Designing a nanobody against an Acinetobacter DUF3887 protein

The site on this Acinetobacter DUF3887 domain-containing protein poses a problem of mixed chemistry. It consists mostly of strands, where greasy side chains lie among acids, bases and amides, so a binder must cover the nonpolar patches without stranding the polar groups. Nothing here is measured: the structures and all effects on binding are computed.

Target: MKMKLVALSAVMFLASCDQIGKQALNSVPDPSPEQEQVAQEVFNHLRHAEFDALTENFTPELQAKVSEKNNKKLKKLAKSLPQVDYKTKKIVSKHFTEAEGKPSEYKVSYEYAYPDNLVQYDVSFDKPAGSAKIHDINIQIFGK

Starting nanobody: EVQLVESGGGLVQAGGSLRLSCVASGINFILDRVAWYRQPPGNERDWVATIADDRIFYADSVKGRFTVSRDNAKNTLYLQMNSLEPEDTATYYCWDLRNRIWGQGTLVTVSS

Modelled complex:
């Protein structure tokens, strides 16, 4: 179902600086329920250093890339994460890049707010409502 | 088209102060998740400070010396740098998460 004009209409209300930013964010579809579930599962597995479980959700290409380095990148990311529970979680960026002759990329940035930190968790999929296999992840931590 | 342009870099003596600016231009711009990074000569880009909505975070190396702020009416992010040290020498970049863009950078050189 490619045309959800109702969803686009909901995004097209009034442009202020905040409204323009919110409208732009909502013009790229949210992850599907399956993509959202996988993103959350991978983050939880990463927090608990459960690398076998978390890599089941990676594309074969990403699995090979991380295992080639004995999961060094994943171990570094897991070590950096706060060990307390987060207070809030929300999507703060959605981007879909599609160019002729290049693989598409759907990148979702989640923000996990902690008492002393802010964790930005980037997850890449092939496209909105596409596969739930993860093509790449990244973590940026602000604060301690 | 969205652009970030840094300015205010230059040569300053240790112990001195400098204020950097990052002006955002283009349509549909909101400075809700913005950051300063720096790249020392011959090294990788390091995180310096972040504003996310009303929360502000600093790298340990700059806490107490640097202050990040923004003026939404001017679409400008600022970095006030005080008590500068030679190890603060770097090209300073601003970053906007919403549009996933970097500025071109402004060079800060701190002489001993």
């Amino acid at each position: 179902m490619k045309m959800k004009l109702v969803a686009l209409s909901a995004v097209m209300f009034l442009a202020s600086c905040d409204q323009i930013g919110k409208q732009a964010l909502n013009s790229v579809p949210d992850p599907s329920p399956e993509q959202e579930q996988v993103a959350q599962e991978v983050f939880n597995h990463l927090r608990h250093a459960e690398f076998d479980a978390l890599t089941e959700n990676f594309t074969p290409e990403l699995q090979a890339k991380v295992s080639e380095k004995n999961n060094k990148k994943l171990k570094k990311l897991a070590k950096s994460l706060p060990q307390v529970d987060y207070k809030t979680k929300k999507i703060v960026s959605k981007h879909f890049t599609e160019a002729e002759g290049k693989p598409s990329e759907y990148k979702v940035s989640y923000e996990y707010a902690y008492p002393d930190n802010l964790v930005q968790y980037d997850v890449s999929f092939d496209k909105p409502a596409g596969s739930a296999k993860i093509h790449d992840i990244n973590i940026q931590i602000f604060g301690k | 088209e969205v652009q970030l342009v840094e300015s205010g870099g230059g040569l300053v003596q240790a112990g001195g102060s400098l204020r950097l600016s990052c002006v955002a231009s283009g349509i549909n711009f909101i400075l809700d998740r913005v950051a300063w990074y720096r790249q020392p000569p011959g090294n990788e880009r390091d995180w310096v400070a972040t504003i996310a909505d009303d929360r502000i975070f600093y790298a340990d190396s700059v806490k107490g010396r640097f202050t990040v702020s923004r003026d939404n009416a001017k679409n400008t992010l600022y970095l006030q740098m005080n008590s500068l040290e030679p190890e603060d020498t770097a090209t300073y970049y601003c970053w906007d998460l919403r549009n996933r863009i970097w500025g071109q950078g402004t060079l800060v050189t701190v002489s001993s």

Residues are numbered sequentially along each chain, not by an antibody scheme. Every substitution is in the binder, and each variant is built on and compared with the current lead, the best design so far.

1. What would you anticipate from Phe29 to Arg with Thr50 to Asn? A large decline in predicted binding, with no reliable placement on the target. In CDR1, Phe29 has no steady contact, while CDR2's Thr50 rests on the target's Phe142. A more polar amide may suit that ring poorly, though either substitution could be responsible.

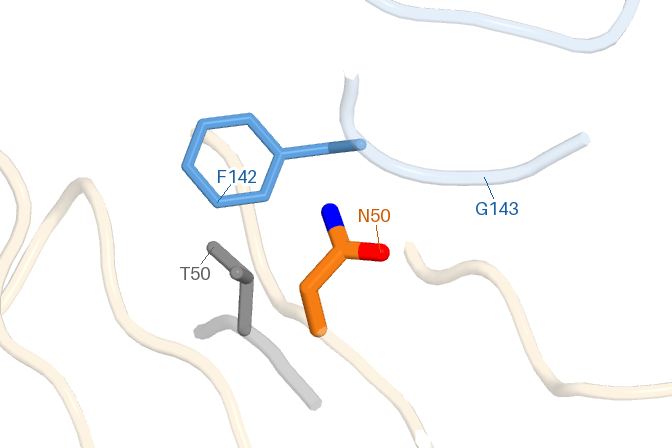
Thr50 to Asn near Phe142 and Gly143, with the old side chain gray, the new one orange and target residues blue. Dashes in these pictures mark polar contacts in a single prediction; some don't hold up in repeat predictions, and the text doesn't count them.

2. Are Arg33 to Thr, Arg55 to Phe and Asn99 to Arg likely to hurt the interaction? Yes, severely: no dependable complex is predicted. Arg33 in CDR1 forms a salt bridge with the target's Glu111, and Arg55 in CDR2 hydrogen-bonds to the backbone of its Tyr114 and Pro115. Neither replacement can imitate arginine, which plausibly matters more than changing CDR3's Asn99, a residue that only grazes the target's His95.

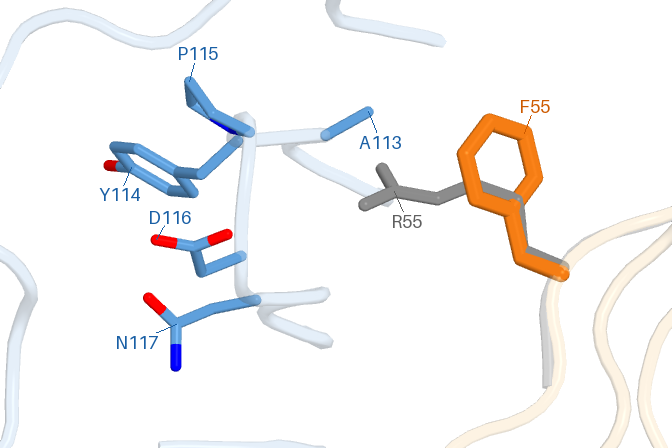
Arg55 to Phe near target Tyr114 and Pro115, overlaid on the earlier pose.

3. Does Ala52 to Ser with Leu97 to Phe improve or spoil binding? It is predicted to spoil it badly, leaving the pose uncertain. Ala52 in CDR2 brushes the target's Glu111 and Leu118, and Leu97 in CDR3 lies against its Ser93 and Gln120. Both replacements are larger, so crowding is possible at either position.

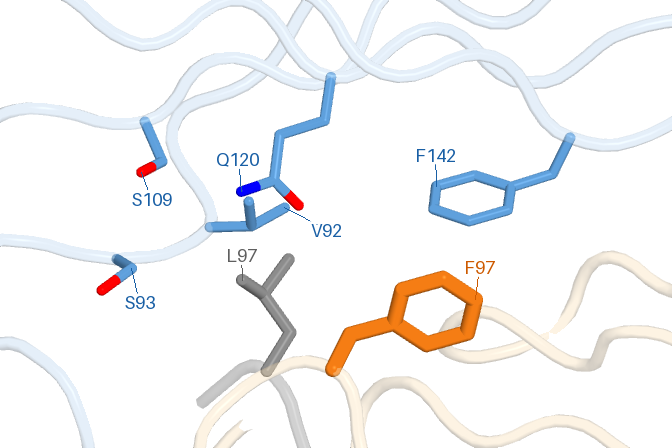
Leu97 to Phe near target Ser93, Gln120 and Phe142.

4. Would you expect Ala52 to Tyr with Arg55 to Lys to destabilise the complex? Yes, greatly, and the modelled binder finds no convincing position. Tyrosine may need more room than alanine's place affords. Lysine keeps the charge of Arg55 but has fewer hydrogen-bond donors to offer the target's backbone.

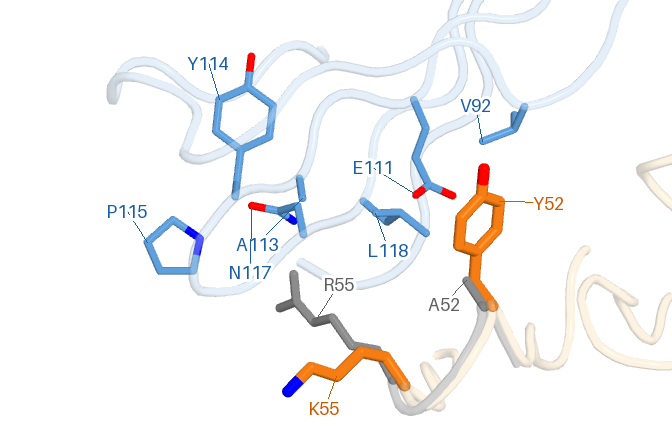
Ala52 to Tyr and Arg55 to Lys near target Glu111, Tyr114 and Leu118, overlaid on the earlier pose.

5. What should follow from Arg55 to Gln with Arg98 to Lys? A steep drop in predicted binding, again without a trustworthy pose. Arg98 in CDR3 only skims the target, whereas Arg55 bonds to its backbone. Three different replacements of Arg55 now accompany a decline, suggesting that its length and guanidinium group matter, although none is tested alone.

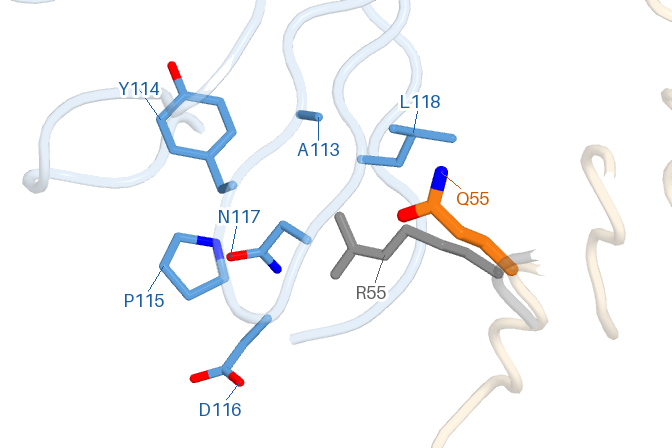
Arg55 to Gln near target Tyr114 and Pro115, overlaid on the earlier pose.

6. Will Ile30 to Ser, Arg98 to Lys and Arg100 to Phe harm the interaction? No, they are predicted to help, and this variant becomes the current lead. In CDR3, Arg100 bonds to the target's Ser109 and Asp122 but sits beside its positive Lys107. Phe100 gives up those bonds, removes the like-charge pairing and packs against His95, Lys107 and Asp122. As the pose shifts, Lys98 makes backbone hydrogen bonds to the target's Ser93 and His95, and Arg33 gains a bond to its Gln120, while Asp53 loses its salt bridge to target Lys90. Position 30 makes no steady contact either way, and the credit cannot be divided.

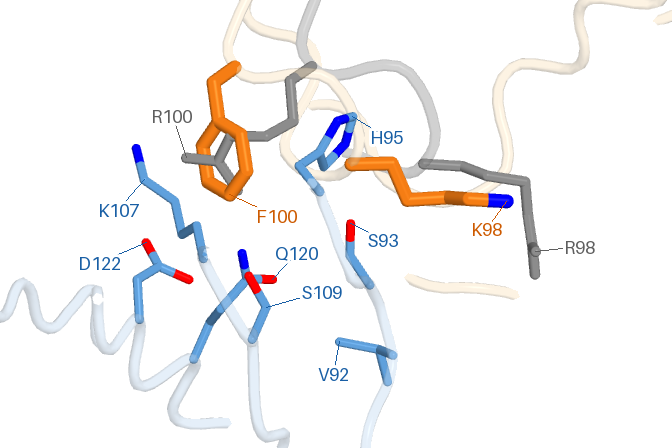
Arg100 to Phe and Arg98 to Lys near target Ser93, His95, Lys107 and Asp122.

7. Is Asp32 to Glu with Leu97 to Phe for better or worse? Much worse, by prediction. Position 32 in CDR1 has no steady contact. In the current lead, Leu97 lies against the target's Gln120 and Phe142 and makes a backbone hydrogen bond to Gln120. Phe97 also reaches target Gln140, but the binder moves, and both this residue and Arg33 lose their bonds to Gln120.

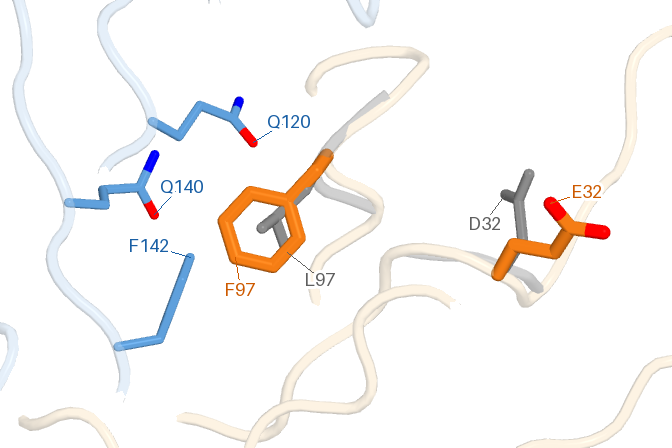
Leu97 to Phe and Asp32 to Glu with target Gln120, Gln140 and Phe142, the old binder overlaid on the new pose.

8. Do Asn28 to Pro, Leu97 to Phe and Asn99 to Ile unsettle the complex? Yes, its predicted stability falls sharply. Position 28 in CDR1 stays out of steady contact, and Ile99 merely grazes the target's His95. Phe97 keeps the backbone bond to target Gln120 and adds packing on Gln140, so the contacts do not explain the loss.

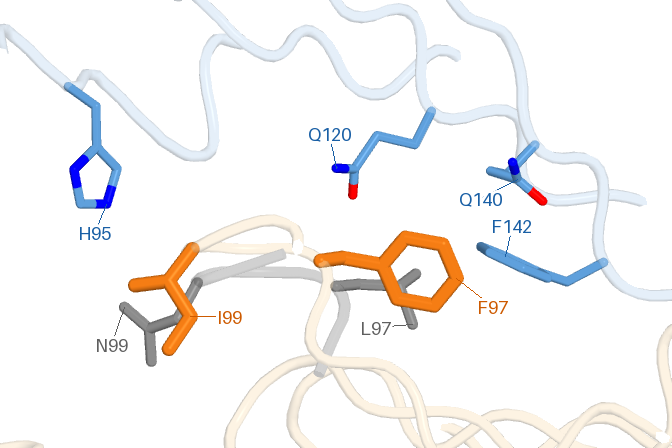
Leu97 to Phe and Asn99 to Ile near target His95, Gln120 and Gln140.

9. What would you anticipate from Leu97 to Phe alone? A large decline in computed binding. The ring adds contact with the target's Gln140, but the pose shifts and both Phe97 and Arg33 lose their hydrogen bonds to its Gln120. This substitution is enough to harm the current lead, perhaps because the ring lacks room among its present neighbours.

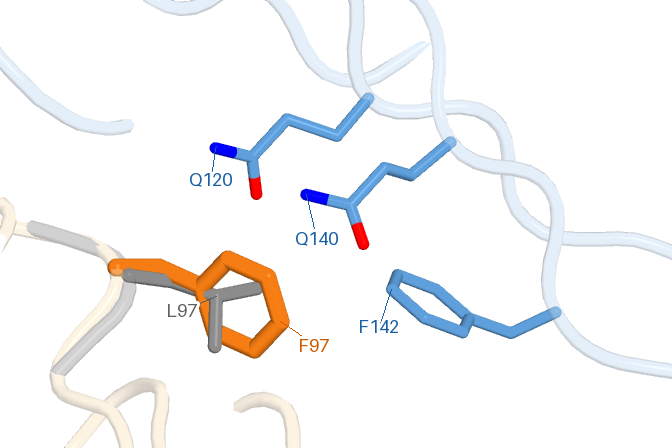
Leu97 to Phe near target Gln120, Gln140 and Phe142, the old binder overlaid on the new pose.

10. Is Phe57 to Met likely to hurt? No, predicted binding stays about the same, and the current lead stands. In CDR2, Phe57 covers the target's Asn117, Leu118, Phe142 and Gly143, and methionine keeps all but Asn117. Asp53 regains its salt bridge to target Lys90 while Arg55 loses one to Glu111. Nonpolar bulk seems to matter more here than aromaticity.

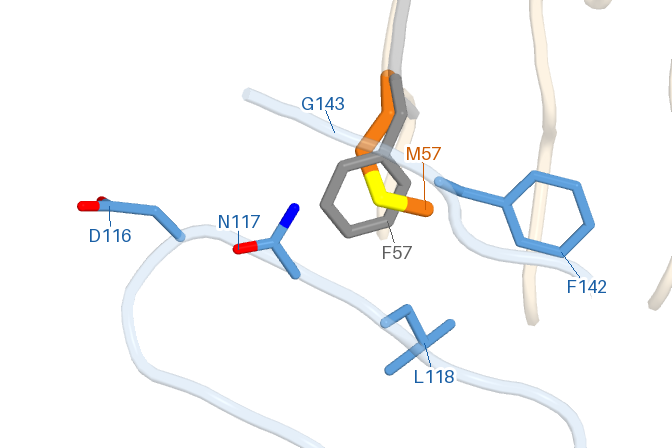
Phe57 to Met near target Asn117, Leu118 and Phe142.

11. Does Asn28 to Pro improve or spoil binding? It is predicted to improve it, and Pro28 joins the current lead. Neither residue touches the target steadily, so contacts offer no explanation. Proline restricts the backbone and might hold CDR1 in a useful shape.

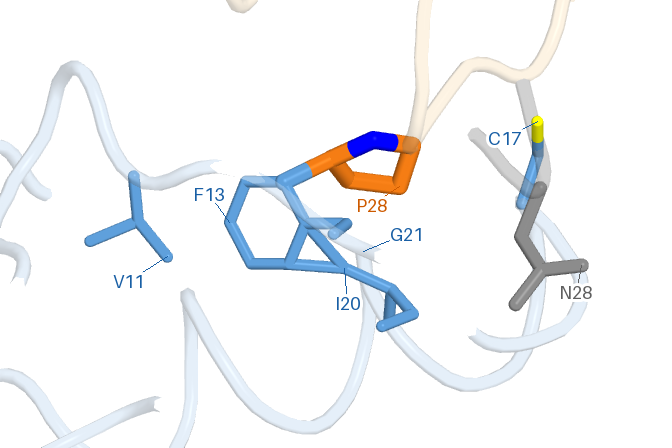
Asn28 to Pro with target Phe13, Cys17 and Ile20, the old binder overlaid on the new pose.

12. With Pro28 in place, would Asp32 to Glu and Leu97 to Phe destabilise the complex? Yes, the predicted loss is large. Glu32 makes no steady contact, and Phe97 again reaches the target's Gln140 while losing its bond to Gln120. In the shifted pose, Arg33 lets go of target Gln120, Trp47 of Gly143 and Trp95 of Gln140.

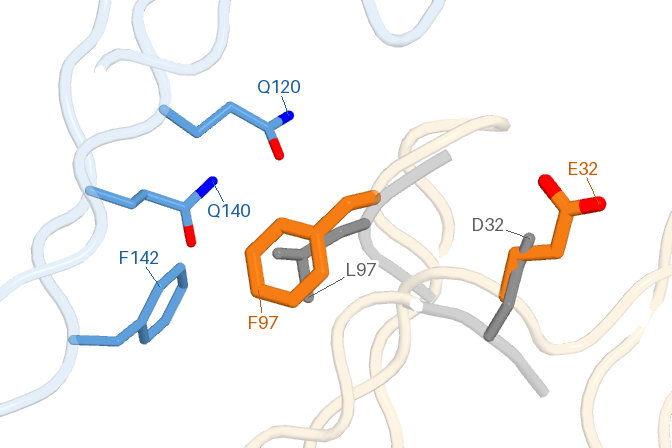
Leu97 to Phe and Asp32 to Glu with target Gln120, Gln140 and Phe142.

13. What follows from Asp32 to Glu, Leu97 to Phe and Asn99 to Ile together? A decline in predicted binding, though a milder one. The pose moves, but Phe97 reproduces leucine's contacts with the target's Gln120 and Phe142, and the other two positions remain peripheral. The contacts leave the cost unexplained.

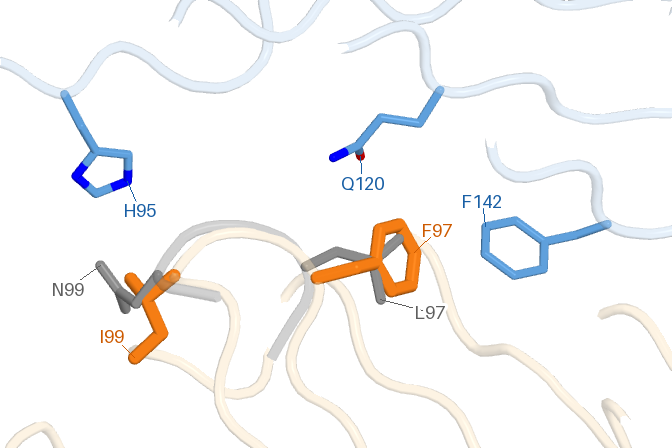
Leu97 to Phe and Asn99 to Ile near target His95, Gln120 and Phe142.

14. Is Trp95 to Ser with Leu97 to Phe likely to hurt? No, it should help according to the prediction, and both enter the current lead. In CDR3, Ser95 gives up tryptophan's hydrogen bond to the target's Gln140, while Phe97 retains the backbone bond to Gln120 and the packing on Gln120 and Phe142. The pose shifts, and framework Glu44 gains a salt bridge to target Lys76. Every earlier Phe97 variant retains Trp95, so removing that bulk may make room for the ring. Ser95 is not tested alone, however.

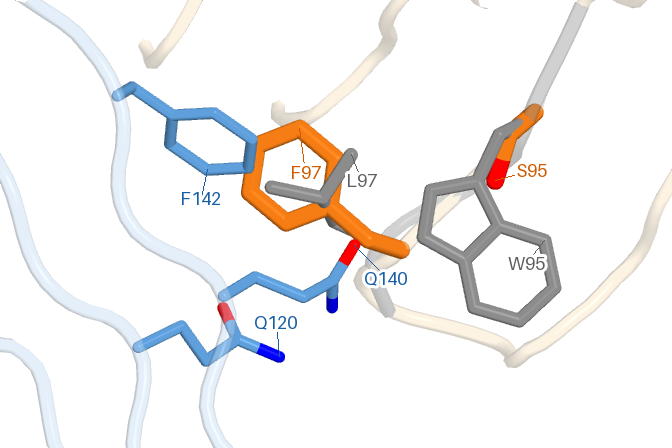
Leu97 to Phe and Trp95 to Ser near target Gln120, Gln140 and Phe142, the old binder overlaid on the new pose.

15. Does Arg55 to Tyr with Phe97 to Trp strengthen or weaken binding? It weakens predicted binding greatly. Tyr55 still lies on the target's Leu118 but cannot keep arginine's salt bridge to Glu111. Trp97 contacts target Gln140 and Phe142, while both it and Arg33 lose their bonds to Gln120 as the binder moves. Lost charge and excess bulk are both plausible causes.

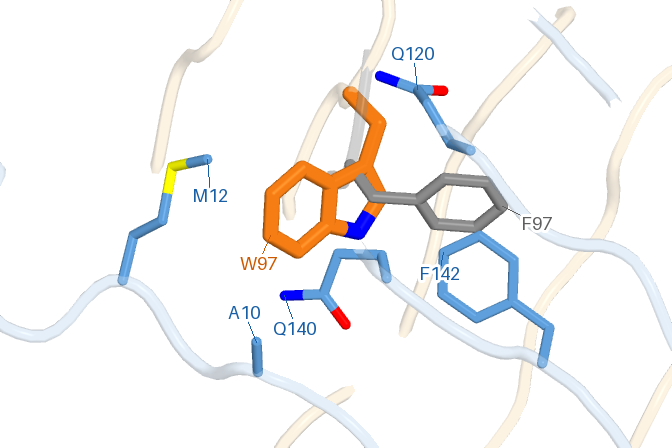
Phe97 to Trp near target Gln120, Gln140 and Phe142.

16. Would you expect Arg33 to Glu with Phe97 to Leu to destabilise the complex? Yes, so much that no credible pose is predicted. Arg33 rests on the target's Val92, pairs with its Glu111 and bonds to its Gln120, so glutamate would bring acid against acid. That is the likelier cause, since leucine serves in earlier leads, albeit alongside Trp95.

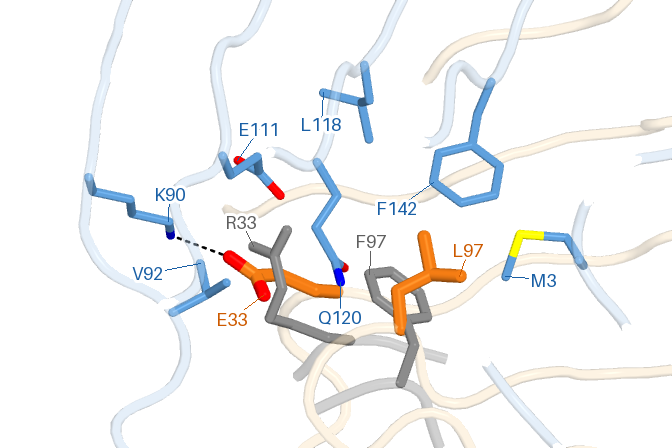
Arg33 to Glu and Phe97 to Leu near target Val92, Glu111 and Gln120.

17. What would you anticipate from Thr50 to Leu? A decline in modelled binding. Leucine still touches the target's Phe142, but the pose shifts, and Phe57 loses target Phe142 and Gly143 while Arg55 loses Leu118. New polar contacts from Trp47 and Asp53 apparently do not compensate. The larger side chain probably displaces its neighbours from the nonpolar patch.

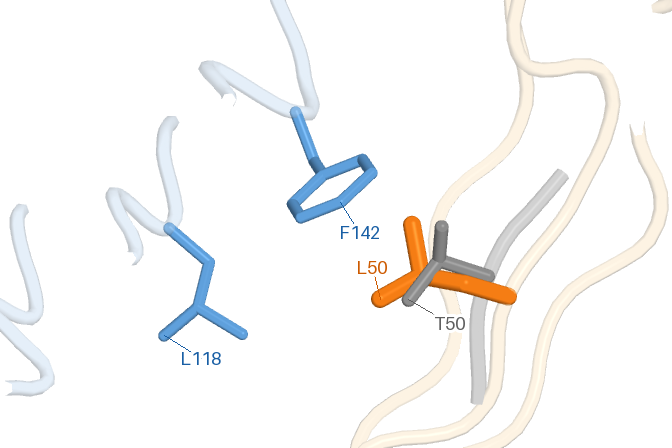
Thr50 to Leu near target Leu118 and Phe142.

18. Will Lys98 to Arg with Phe100 to Lys harm the interaction? Yes, it is predicted to suffer. In a shifted pose, Arg98 keeps the backbone bonds and adds a hydrogen bond to the backbone of target Val92. Lys100 bonds to the target's Ser109 but no longer packs against its His95 and Lys107. That lost cover may outweigh the new bonds, though the two substitutions are not separated.

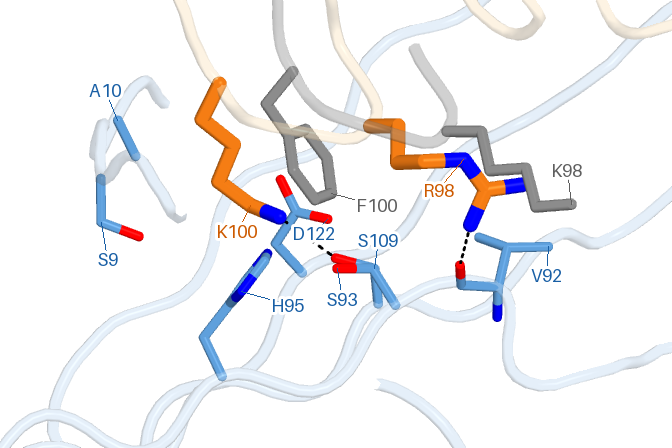
Phe100 to Lys and Lys98 to Arg near target Val92, His95, Ser109 and Asp122.

The best design is variant 14, which carries Pro28, Ser30, Ser95, Phe97, Lys98 and Phe100. It is predicted to bind far better than the starting nanobody, with a confidently modelled interface.

Final nanobody: EVQLVESGGGLVQAGGSLRLSCVASGIPFSLDRVAWYRQPPGNERDWVATIADDRIFYADSVKGRFTVSRDNAKNTLYLQMNSLEPEDTATYYCSDFKNFIWGQGTLVTVSS

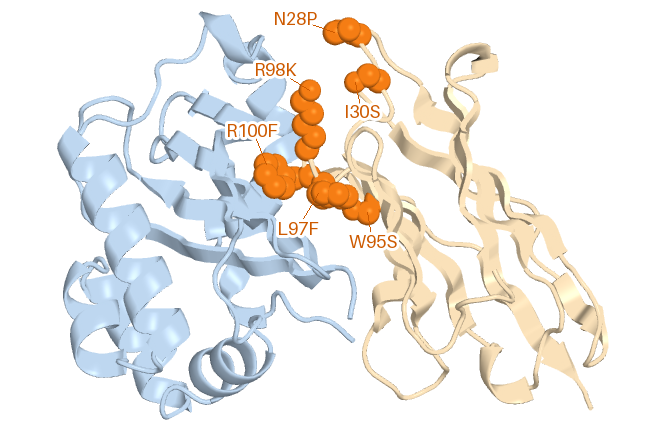
The final complex, with the target pale blue, the binder pale orange and side chains that differ from the start as orange spheres.

For this target, the predictions favor arginine at binder positions 33 and 55, both paired with its Glu111. Every variant replacing either fares far worse, though always with other substitutions present. Around the target's Leu118 and Phe142 they favor nonpolar cover from the binder's Trp47, a compact Thr50, and phenylalanine or methionine at 57.

In CDR3, the favored arrangement has backbone hydrogen bonds from position 97 to the target's Gln120 and from Lys98 to its Ser93 and His95, with an uncharged ring at 100 against its His95 and Lys107. Phenylalanine at 97 is favored only together with serine at 95. Outside the contact surface, proline at 28 helps.

The predictions argue against an acid at binder position 33, leucine at 50, a return to positive charge at 100, and a ring at 97 while Trp95 remains. Added contacts alone are a poor guide, especially when they cost the hydrogen bonds to the target's Gln120.